Student: How can a small protein cover a site that mixes greasy side chains, charged arginines and a strand whose backbone needs hydrogen bonds? The target is a DUF6453 family protein from Enterobacteriaceae.

Target: MQHRRGYCIYKARVTVGTSGWVTPTIAGFDRSKYLICCKWNSPYTLDYDGNRLLFLNDGSSTEDQPMSGTVDVVIFAGGVSPVAANPGFNIYNAARQCTFSTARRPFVYLGVNFVPSTTAQTVPGGGYVPVGRFGLRVPSFGGGRIYHYHYGLVMQNGTLRVGRGVYVGWADRQLANAGVTPISLPVIPDMYV

Starting minibinder: MFKAFLEKYIDKLKDMDDDELLDLVIQLYAEWLQDEDYRKNMEQFIEDVRKILKNSGLELEVV

Folding the sequences together gives this model.
């Protein structure tokens, strides 16, 4: 099987309640291999643990403070051929296999990226971003315990930054992997609506 | 004829394999969906795709 592209297998506007939103089971696909991309507008942190989306408030308490919000979700997966469109445009290889279709839109990278940061960045295009965990936040609460939280993403008014996600645990010392993971992530164009 | 971003690839098309050419079509499709003037000109989009695929093993079907 040739090197394969990711295709959109799920698109919805969902409500992420205070218990979170569990990614759907889609026949023929492994949930652990989904690429979850989201677009939203909220002051709260969107955290994704590989199973569910959860919004969190960055408060003064050590306990997690779940919040509710609306998210546009697009899930990409590899290992599938596109379904041929009618009407539409299709492209076939020499073996007459459909390799492109306007009926199942592909993952697209147009060279737009962001690097997660505590400073809000304007992100062109109003597109979708991969969600997940981008390091560990260590807020200052005082006392002898060092509390660690995942970093998730805050998307608000066309900007992106990291924010306080789900609680990890406390220790006597800051964990060695604390801080923002400085990886470059794609911004996926808004072509899935 | 080509959208501006495709002009840098015109001389490279003959050296690209089918997967690379397909990636280029996918990028063009994203541009077509996002550009209101281009979106109105389906014949130009089809012509651009056919030009990309001219010497490839890939076949465009419009239905």
């Amino acid at each position: 099987m040739q090197h394969r592209r990711g295709y959109c297998i799920y698109k919805a506007r969902v409500t992420v309640g205070t218990s979170g939103w569990v990614t759907p089971t889609i026949a023929g696909f492994d949930r652990s291999k989904y690429l979850i991309c989201c677009k939203w507008n909220s002051p709260y942190t969107l955290d994704y643990d590989g199973n569910r989306l959860l919004f969190l408030n960055d408060g003064s308490s050590t306990e997690d403070q779940p919040m509710s919000g609306t998210v546009d979700v697009v899930i990409f997966a590899g290992g599938v051929s596109p379904v041929a469109a009618n009407p539409g445009f299709n492209i076939y290889n020499a073996a007459r296999q459909c390799t492109f279709s306007t009926a199942r839109r592909p993952f697209v990278y147009l060279g737009v990226n962001f690097v997660p940061s505590t400073t809000a960045q304007t992100v062109p295009g109003g597109g979708y971003v991969p969600v997940g965990r981008f390091g560990l936040r260590v807020p200052s609460f005082g006392g002898g315990r060092i509390y660690h939280y995942h970093y998730g993403l805050v998307m608000q008014n066309g900007t992106l930054r990291v924010g306080r996600g789900v609680y990890v645990g406390w220790a006597d010392r800051q964990l060695a992997n604390a801080g923002v993971t400085p990886i470059s992530l794609p911004v996926i164009p808004d072509m899935y609506v | 004829m080509f959208k501006a971003f495709l002009e840098k690839y015109i001389d490279k098309l003959k050296d690209m394999d089918d997967d690379e050419l397909l990636d280029l079509v996918i990028q063009l499709y994203a541009e077509w969906l996002q550009d209101e003037d281009y979106r109105k000109n389906m014949e130009q989009f089809i012509e651009d795709v056919r030009k990309i695929l001219k010497n490839s093993g890939l076949e465009l079907e419009v239905v």

Tutor: Every structure and outcome here is computed, not measured. Two binder helices cover target Phe89, Ile91, Phe100 and Met191, while the binder's end strand pairs with the target's backbone. Binder Asp19 and Asp23 form salt bridges with target Arg5. Substitutions go into the best binder so far, the reference.

Student: Would threonine in place of Tyr29, tyrosine in place of Glu61 and Val63, and leucine in place of Val62 be preferred?

Tutor: No, the reference is predicted to bind far better. Tyr29 normally touches target Phe100, Thr102 and Met191, and the others line the paired strand. The variant has no reliable pose, leaving the cause open.

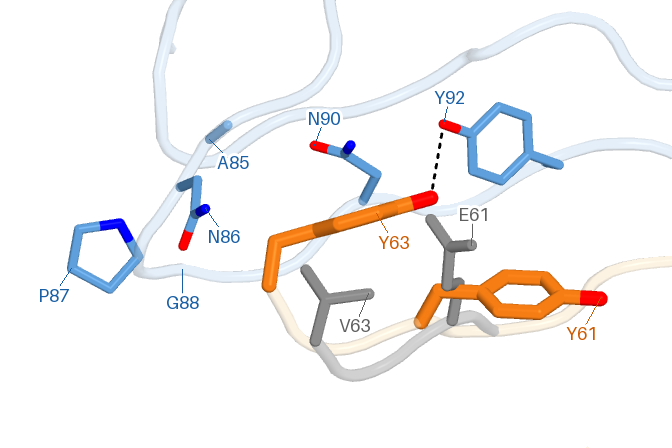
Tyrosines in place of Glu61 and Val63 near target Asn86, Asn90 and Tyr92, with old side chains gray, new ones orange and target residues blue. Here and below, any dashes link polar atoms that lie close in one sampled model; the text goes by what most predictions agree on, which may be fewer bonds.

Student: With lysine in place of Leu60 and histidine in place of Glu61, does the binder hold on differently?

Tutor: Yes, its predicted hold weakens sharply, and its placement is uncertain. Leu60 only grazes target Phe89 and Ile91, but a charge may suit those greasy neighbours poorly.

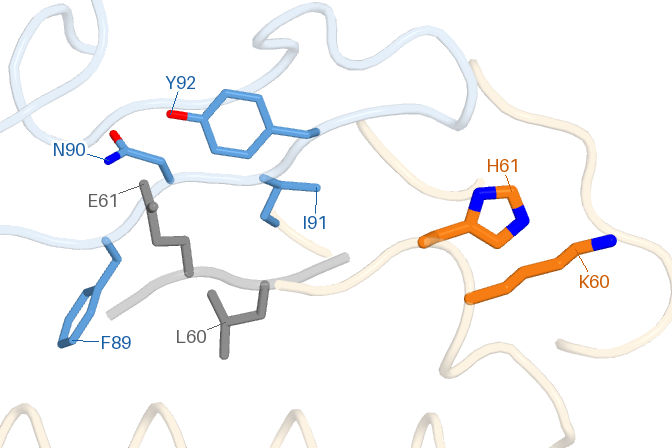
Lysine and histidine in place of Leu60 and Glu61, overlaid on the reference pose near target Phe89 through Tyr92.

Student: Should I prioritize methionine in place of Leu22, alanine in place of Ile26, tyrosine in place of Glu59 and histidine in place of Glu61?

Tutor: No, predicted binding falls. Alanine cannot reach target Phe100, Tyr59 gives up the salt bridge to target Arg96, and His61 loses side-chain hydrogen bonds. Their separate costs are unclear.

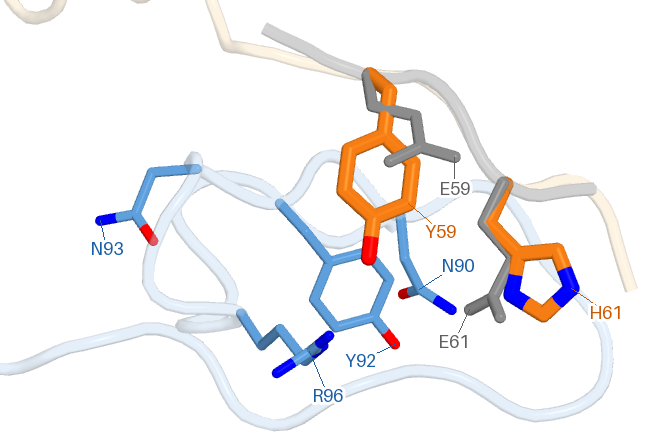
Tyrosine and histidine in place of Glu59 and Glu61, near target Asn90, Tyr92 and Arg96.

Student: If I drop the variant with valine in place of Tyr29 and tyrosine in place of Glu59, am I missing a better binder?

Tutor: No, modelled binding declines. No dependable pose emerges, though valine probably cannot span target Phe100 and Met191 as the ring does.

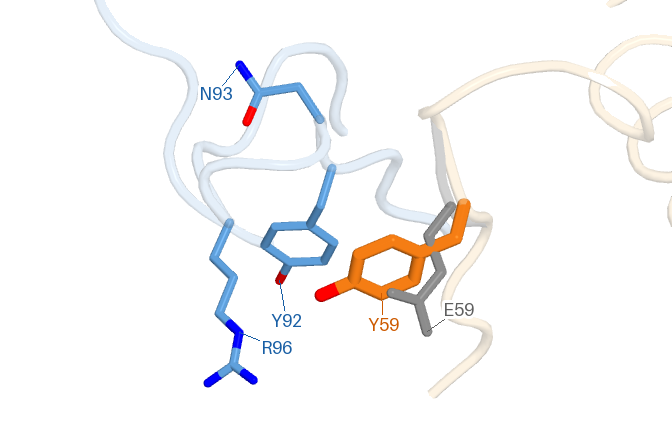
Tyrosine in place of Glu59, near target Tyr92 and Arg96.

Student: Would tyrosine in place of Glu31 and threonine in place of Met42 loosen the hold?

Tutor: No, the predicted hold tightens, making this the reference. Tyr31 rests against target Leu110, which glutamate hardly reaches, while Thr42 still meets target Phe89. Binder Ile26 also gains target Val108. A ring plausibly suits leucine better than a charge does, but neither substitution is isolated.

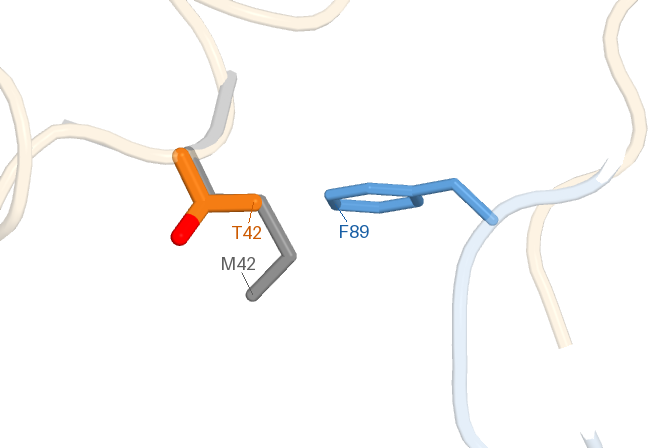
Threonine in place of Met42, beside target Phe89.

Student: Would lysine in place of Glu59 be preferred?

Tutor: No, neither is predicted to bind better. The backbone bond to target Tyr92 survives, and the lost salt bridge to target Arg96 seems dispensable.

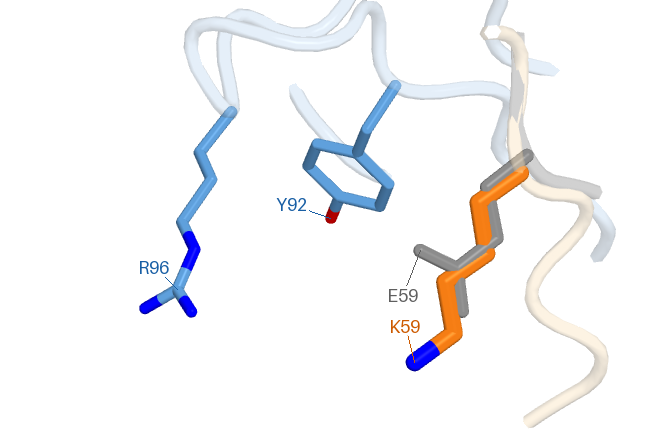
Lysine in place of Glu59, near target Tyr92 and Arg96.

Student: Does the hold change with threonine in place of Ile26, glutamate in place of Gln27 and Leu33, and lysine in place of Glu59?

Tutor: Yes, it is predicted to weaken greatly. Position 26 loses target Phe100 and Val108, and position 27 leaves target Leu110. Glu33 gains a salt bridge to target Arg105, apparently too little to repay the lost packing.

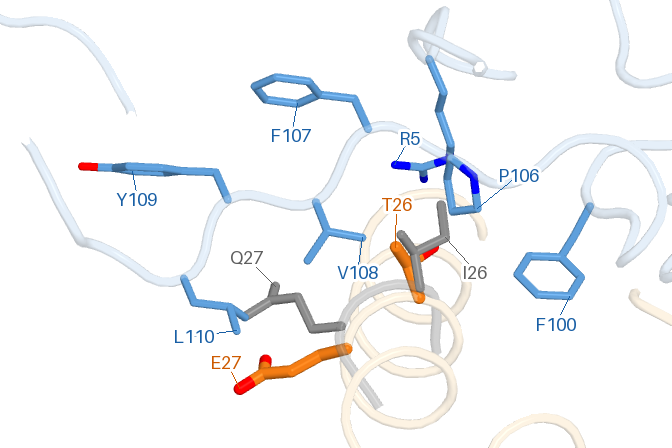
Threonine and glutamate in place of Ile26 and Gln27, near target Phe100, Pro106 and Leu110.

Student: Should I prioritize methionine in place of Gln27?

Tutor: There is no particular reason; computed binding is about unchanged. Both side chains lie against target Leu110.

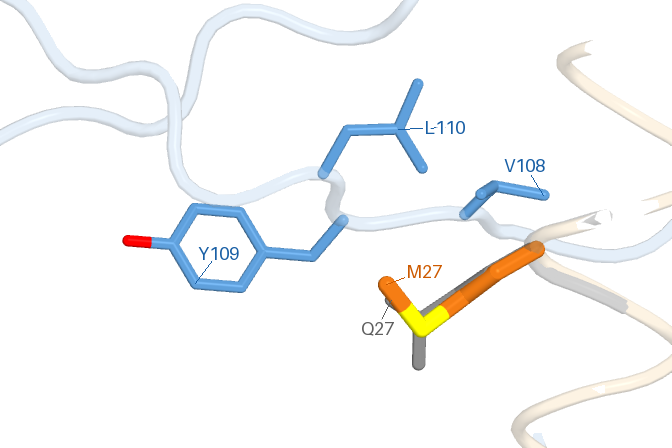
Methionine in place of Gln27, beside target Leu110.

Student: Would I miss a better binder by dropping tryptophan in place of Tyr29, methionine in place of Tyr31, tyrosine in place of Gln34 and leucine in place of Glu61?

Tutor: No, predicted binding declines steeply. The new rings reach target Pro106 and Pro189, but Trp29 loses a hydrogen bond to target Arg105, Met31 leaves target Leu110, and Leu61 cannot make side-chain hydrogen bonds. The added bulk apparently fails to compensate.

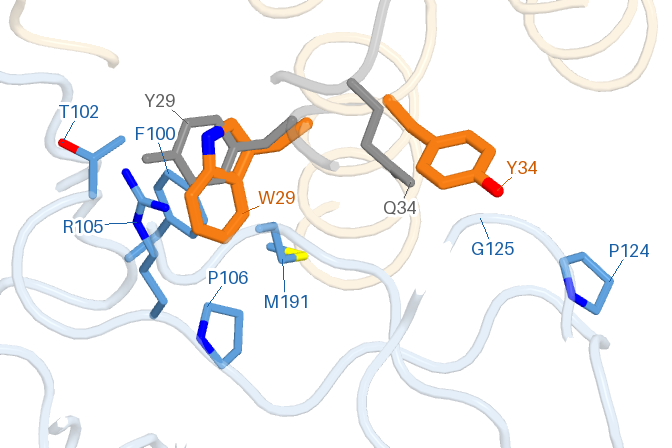
Tryptophan and tyrosine in place of Tyr29 and Gln34, near target Phe100, Arg105 and Met191.

Student: Would valine in place of both Leu58 and Glu59 loosen the hold?

Tutor: Yes, it is expected to loosen. Leu58 sits against target Ile91 and Asn93, whereas valine only brushes Ile91, which binder Leu53 also loses. Uncovering that greasy residue is the likelier cause.

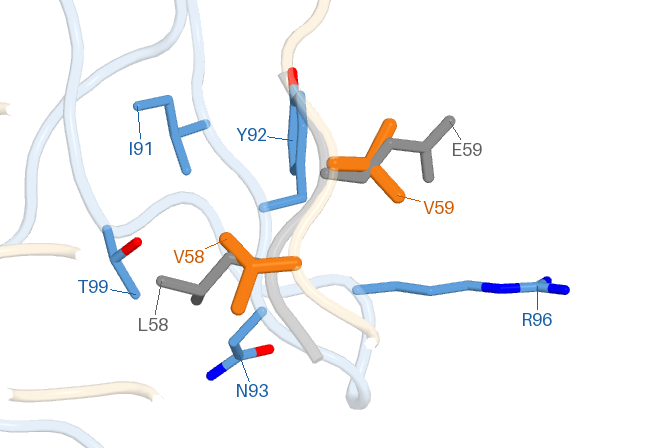
Valines in place of Leu58 and Glu59, near target Ile91, Asn93 and Arg96.

Student: Would leucine in place of Glu59 beat the reference?

Tutor: No, predicted binding is similar. Again the salt bridge goes, while the backbone bond to target Tyr92 stays.

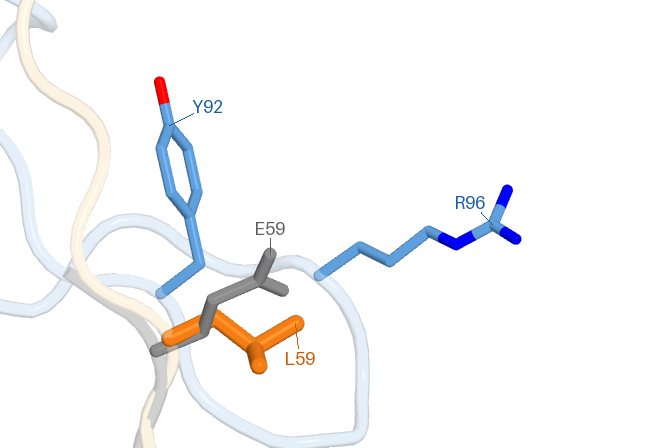
Leucine in place of Glu59, near target Tyr92 and Arg96.

Student: Does the hold differ with isoleucine in place of Val25, leucine in place of Ile26, histidine in place of Tyr31 and phenylalanine in place of Leu53?

Tutor: Yes, the modelled hold is far weaker. Val25 and Leu53 both meet target Ile91, so larger residues may crowd it, but there is no trustworthy pose to confirm that.

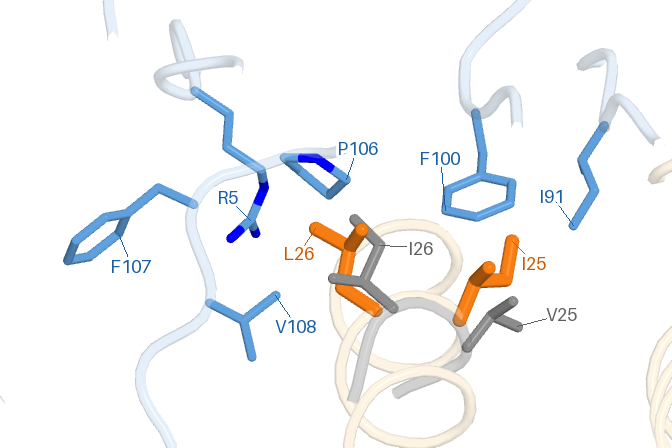
Isoleucine and leucine in place of Val25 and Ile26, near target Ile91 and Phe100.

Student: Does glutamine in place of Glu61 deserve priority?

Tutor: Not particularly; predicted binding stays level. The amide keeps the hydrogen bonds to target Asn90 and still leans on target Tyr92, so the lost hydrogen bond to that tyrosine appears unimportant.

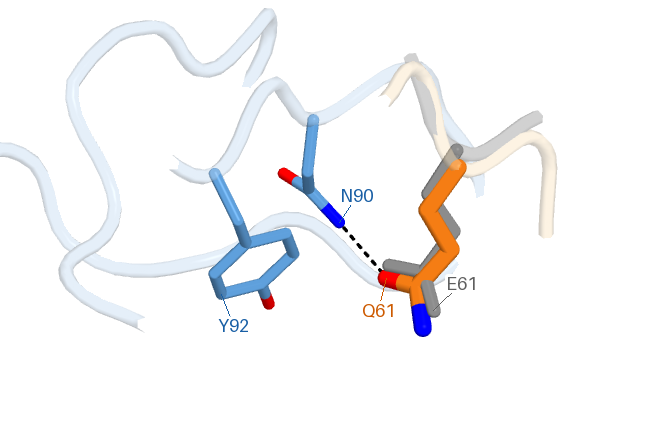
Glutamine in place of Glu61, near target Asn90 and Tyr92.

Student: I'm tempted to drop tryptophan in place of Gln27, arginine in place of Ala30, phenylalanine in place of Tyr31 and tyrosine in place of Thr42. Would I miss a better binder?

Tutor: No, computed binding falls heavily, with no settled pose. Little Ala30 faces target Val108, Leu110 and Met191, where a long, charged arginine may fit badly, though any of these substitutions could contribute.

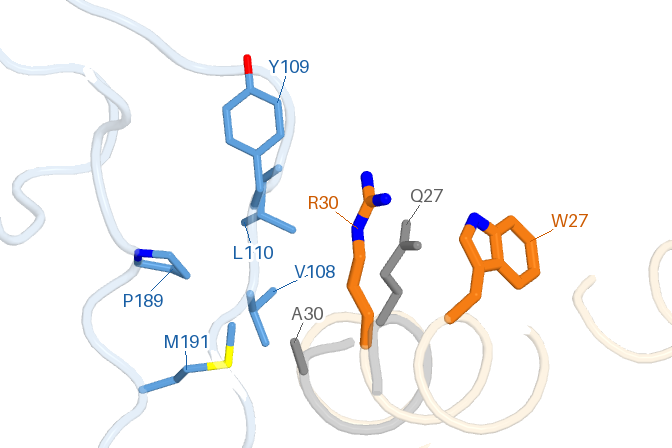
Tryptophan and arginine in place of Gln27 and Ala30, near target Val108, Leu110 and Met191.

Student: Would valine in place of Ile46 loosen the hold?

Tutor: No, the predicted hold is much the same. Though a carbon smaller, valine still reaches target Phe89.

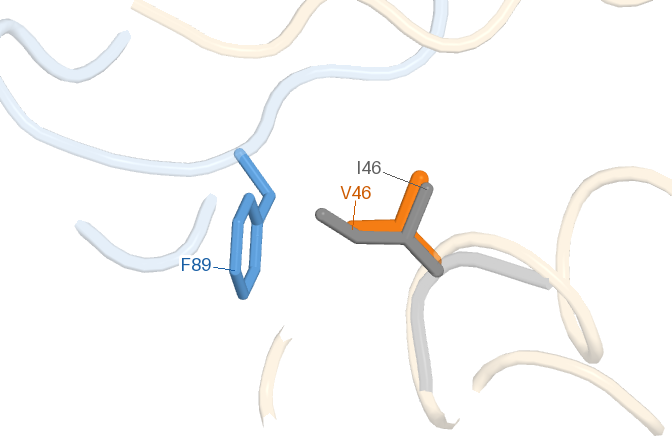
Valine in place of Ile46, beside target Phe89.

Student: Would methionine in place of Leu33 be preferred?

Tutor: Yes, it is predicted to bind better and becomes the reference. Leucine touches target Arg105 and Met191, methionine only Met191. Its flexibility may improve the fit, but the contacts don't explain the gain.

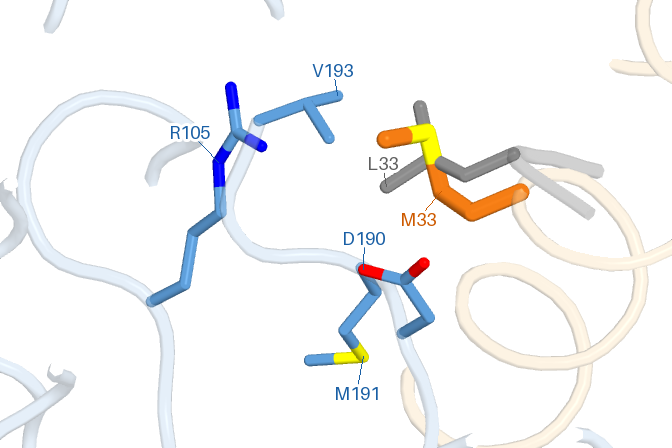
Methionine in place of Leu33, near target Arg105 and Met191.

Student: Does the hold change with glutamine in place of Asp19, tyrosine in place of Ile26, valine in place of Tyr29 and alanine in place of Glu61?

Tutor: Yes, much of the predicted hold is lost, and the binder cannot be placed reliably. Ile26 and Tyr29 both cover target Phe100, so reshaping them may spoil that fit.

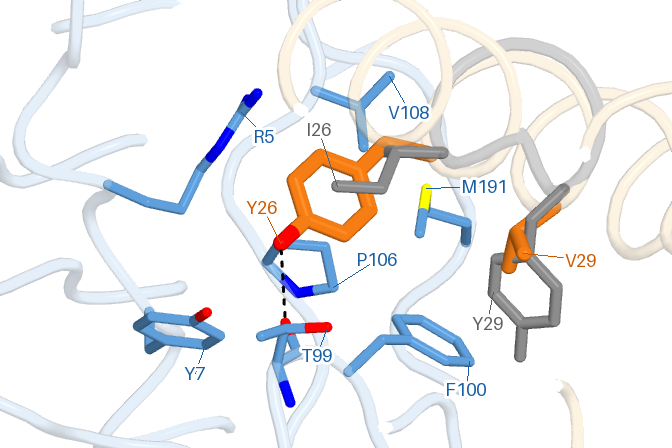
Tyrosine and valine in place of Ile26 and Tyr29, near target Phe100, Pro106 and Met191.

Student: Should I prioritize isoleucine in place of Leu22 and Gln27, glycine in place of Ala30 and lysine in place of Glu59?

Tutor: Yes, predicted binding rises, and this becomes the reference. Ile22 keeps target Ile91 and Thr99 and adds Arg5. Binder Asp19 regains its bonds to that arginine, and binder Val25 reaches target Phe100. Positions 27 and 30 now only skim target Leu110. The helix may settle differently, but no single substitution can take credit.

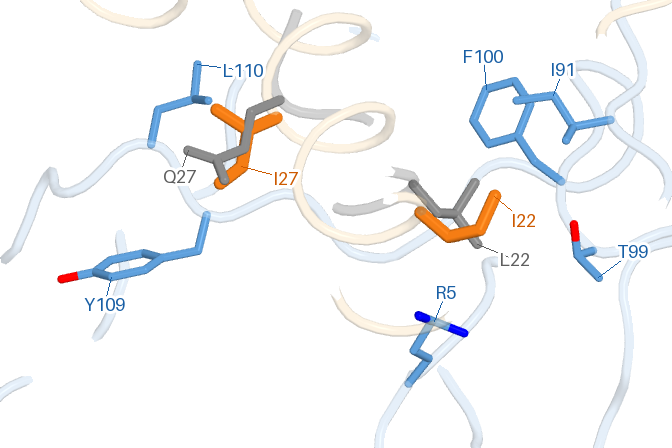
Isoleucines in place of Leu22 and Gln27, near target Arg5, Ile91 and Leu110.

Student: Which design is best overall?

Tutor: That variant, predicted to bind far better than the start. It carries Ile22, Ile27, Gly30, Tyr31, Met33, Thr42 and Lys59: MFKAFLEKYIDKLKDMDDDELIDLVIILYGYWMQDEDYRKNTEQFIEDVRKILKNSGLKLEVV

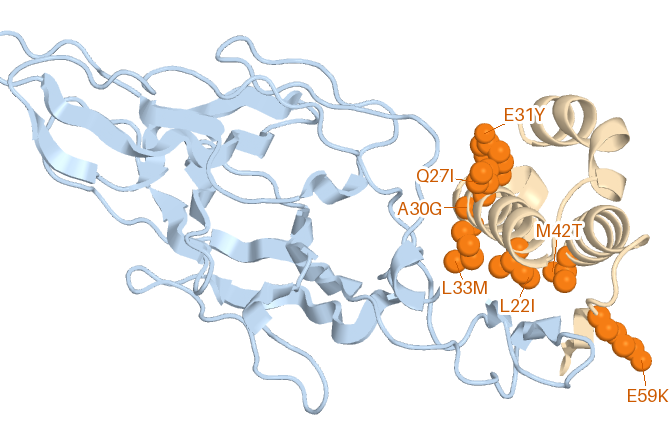
The final complex, with the target pale blue, the binder pale orange and side chains that differ from the start as orange spheres.

Student: So what does this target want?

Tutor: The predictions favor well-fitted nonpolar cover. Binder Ile22, Val25, Leu53 and Leu58 surround target Ile91; binder Ile26 and Tyr29 cover target Phe100; and binder Trp32, Phe45 and Ile46 meet target Phe89. They also favor methionine at 33 against target Met191, and probably tyrosine at 31 against target Leu110.

Around that core, the favored design keeps Asp19 and Asp23 beside target Arg5 and pairs backbones through positions 59, 61 and 63. Position 59 tolerates lysine or leucine, and 61 accepts glutamine. Although the evidence comes from combined substitutions, the predictions discourage shrinking 26 or 58, replacing Tyr29, and putting charges at 30, 33 or 60.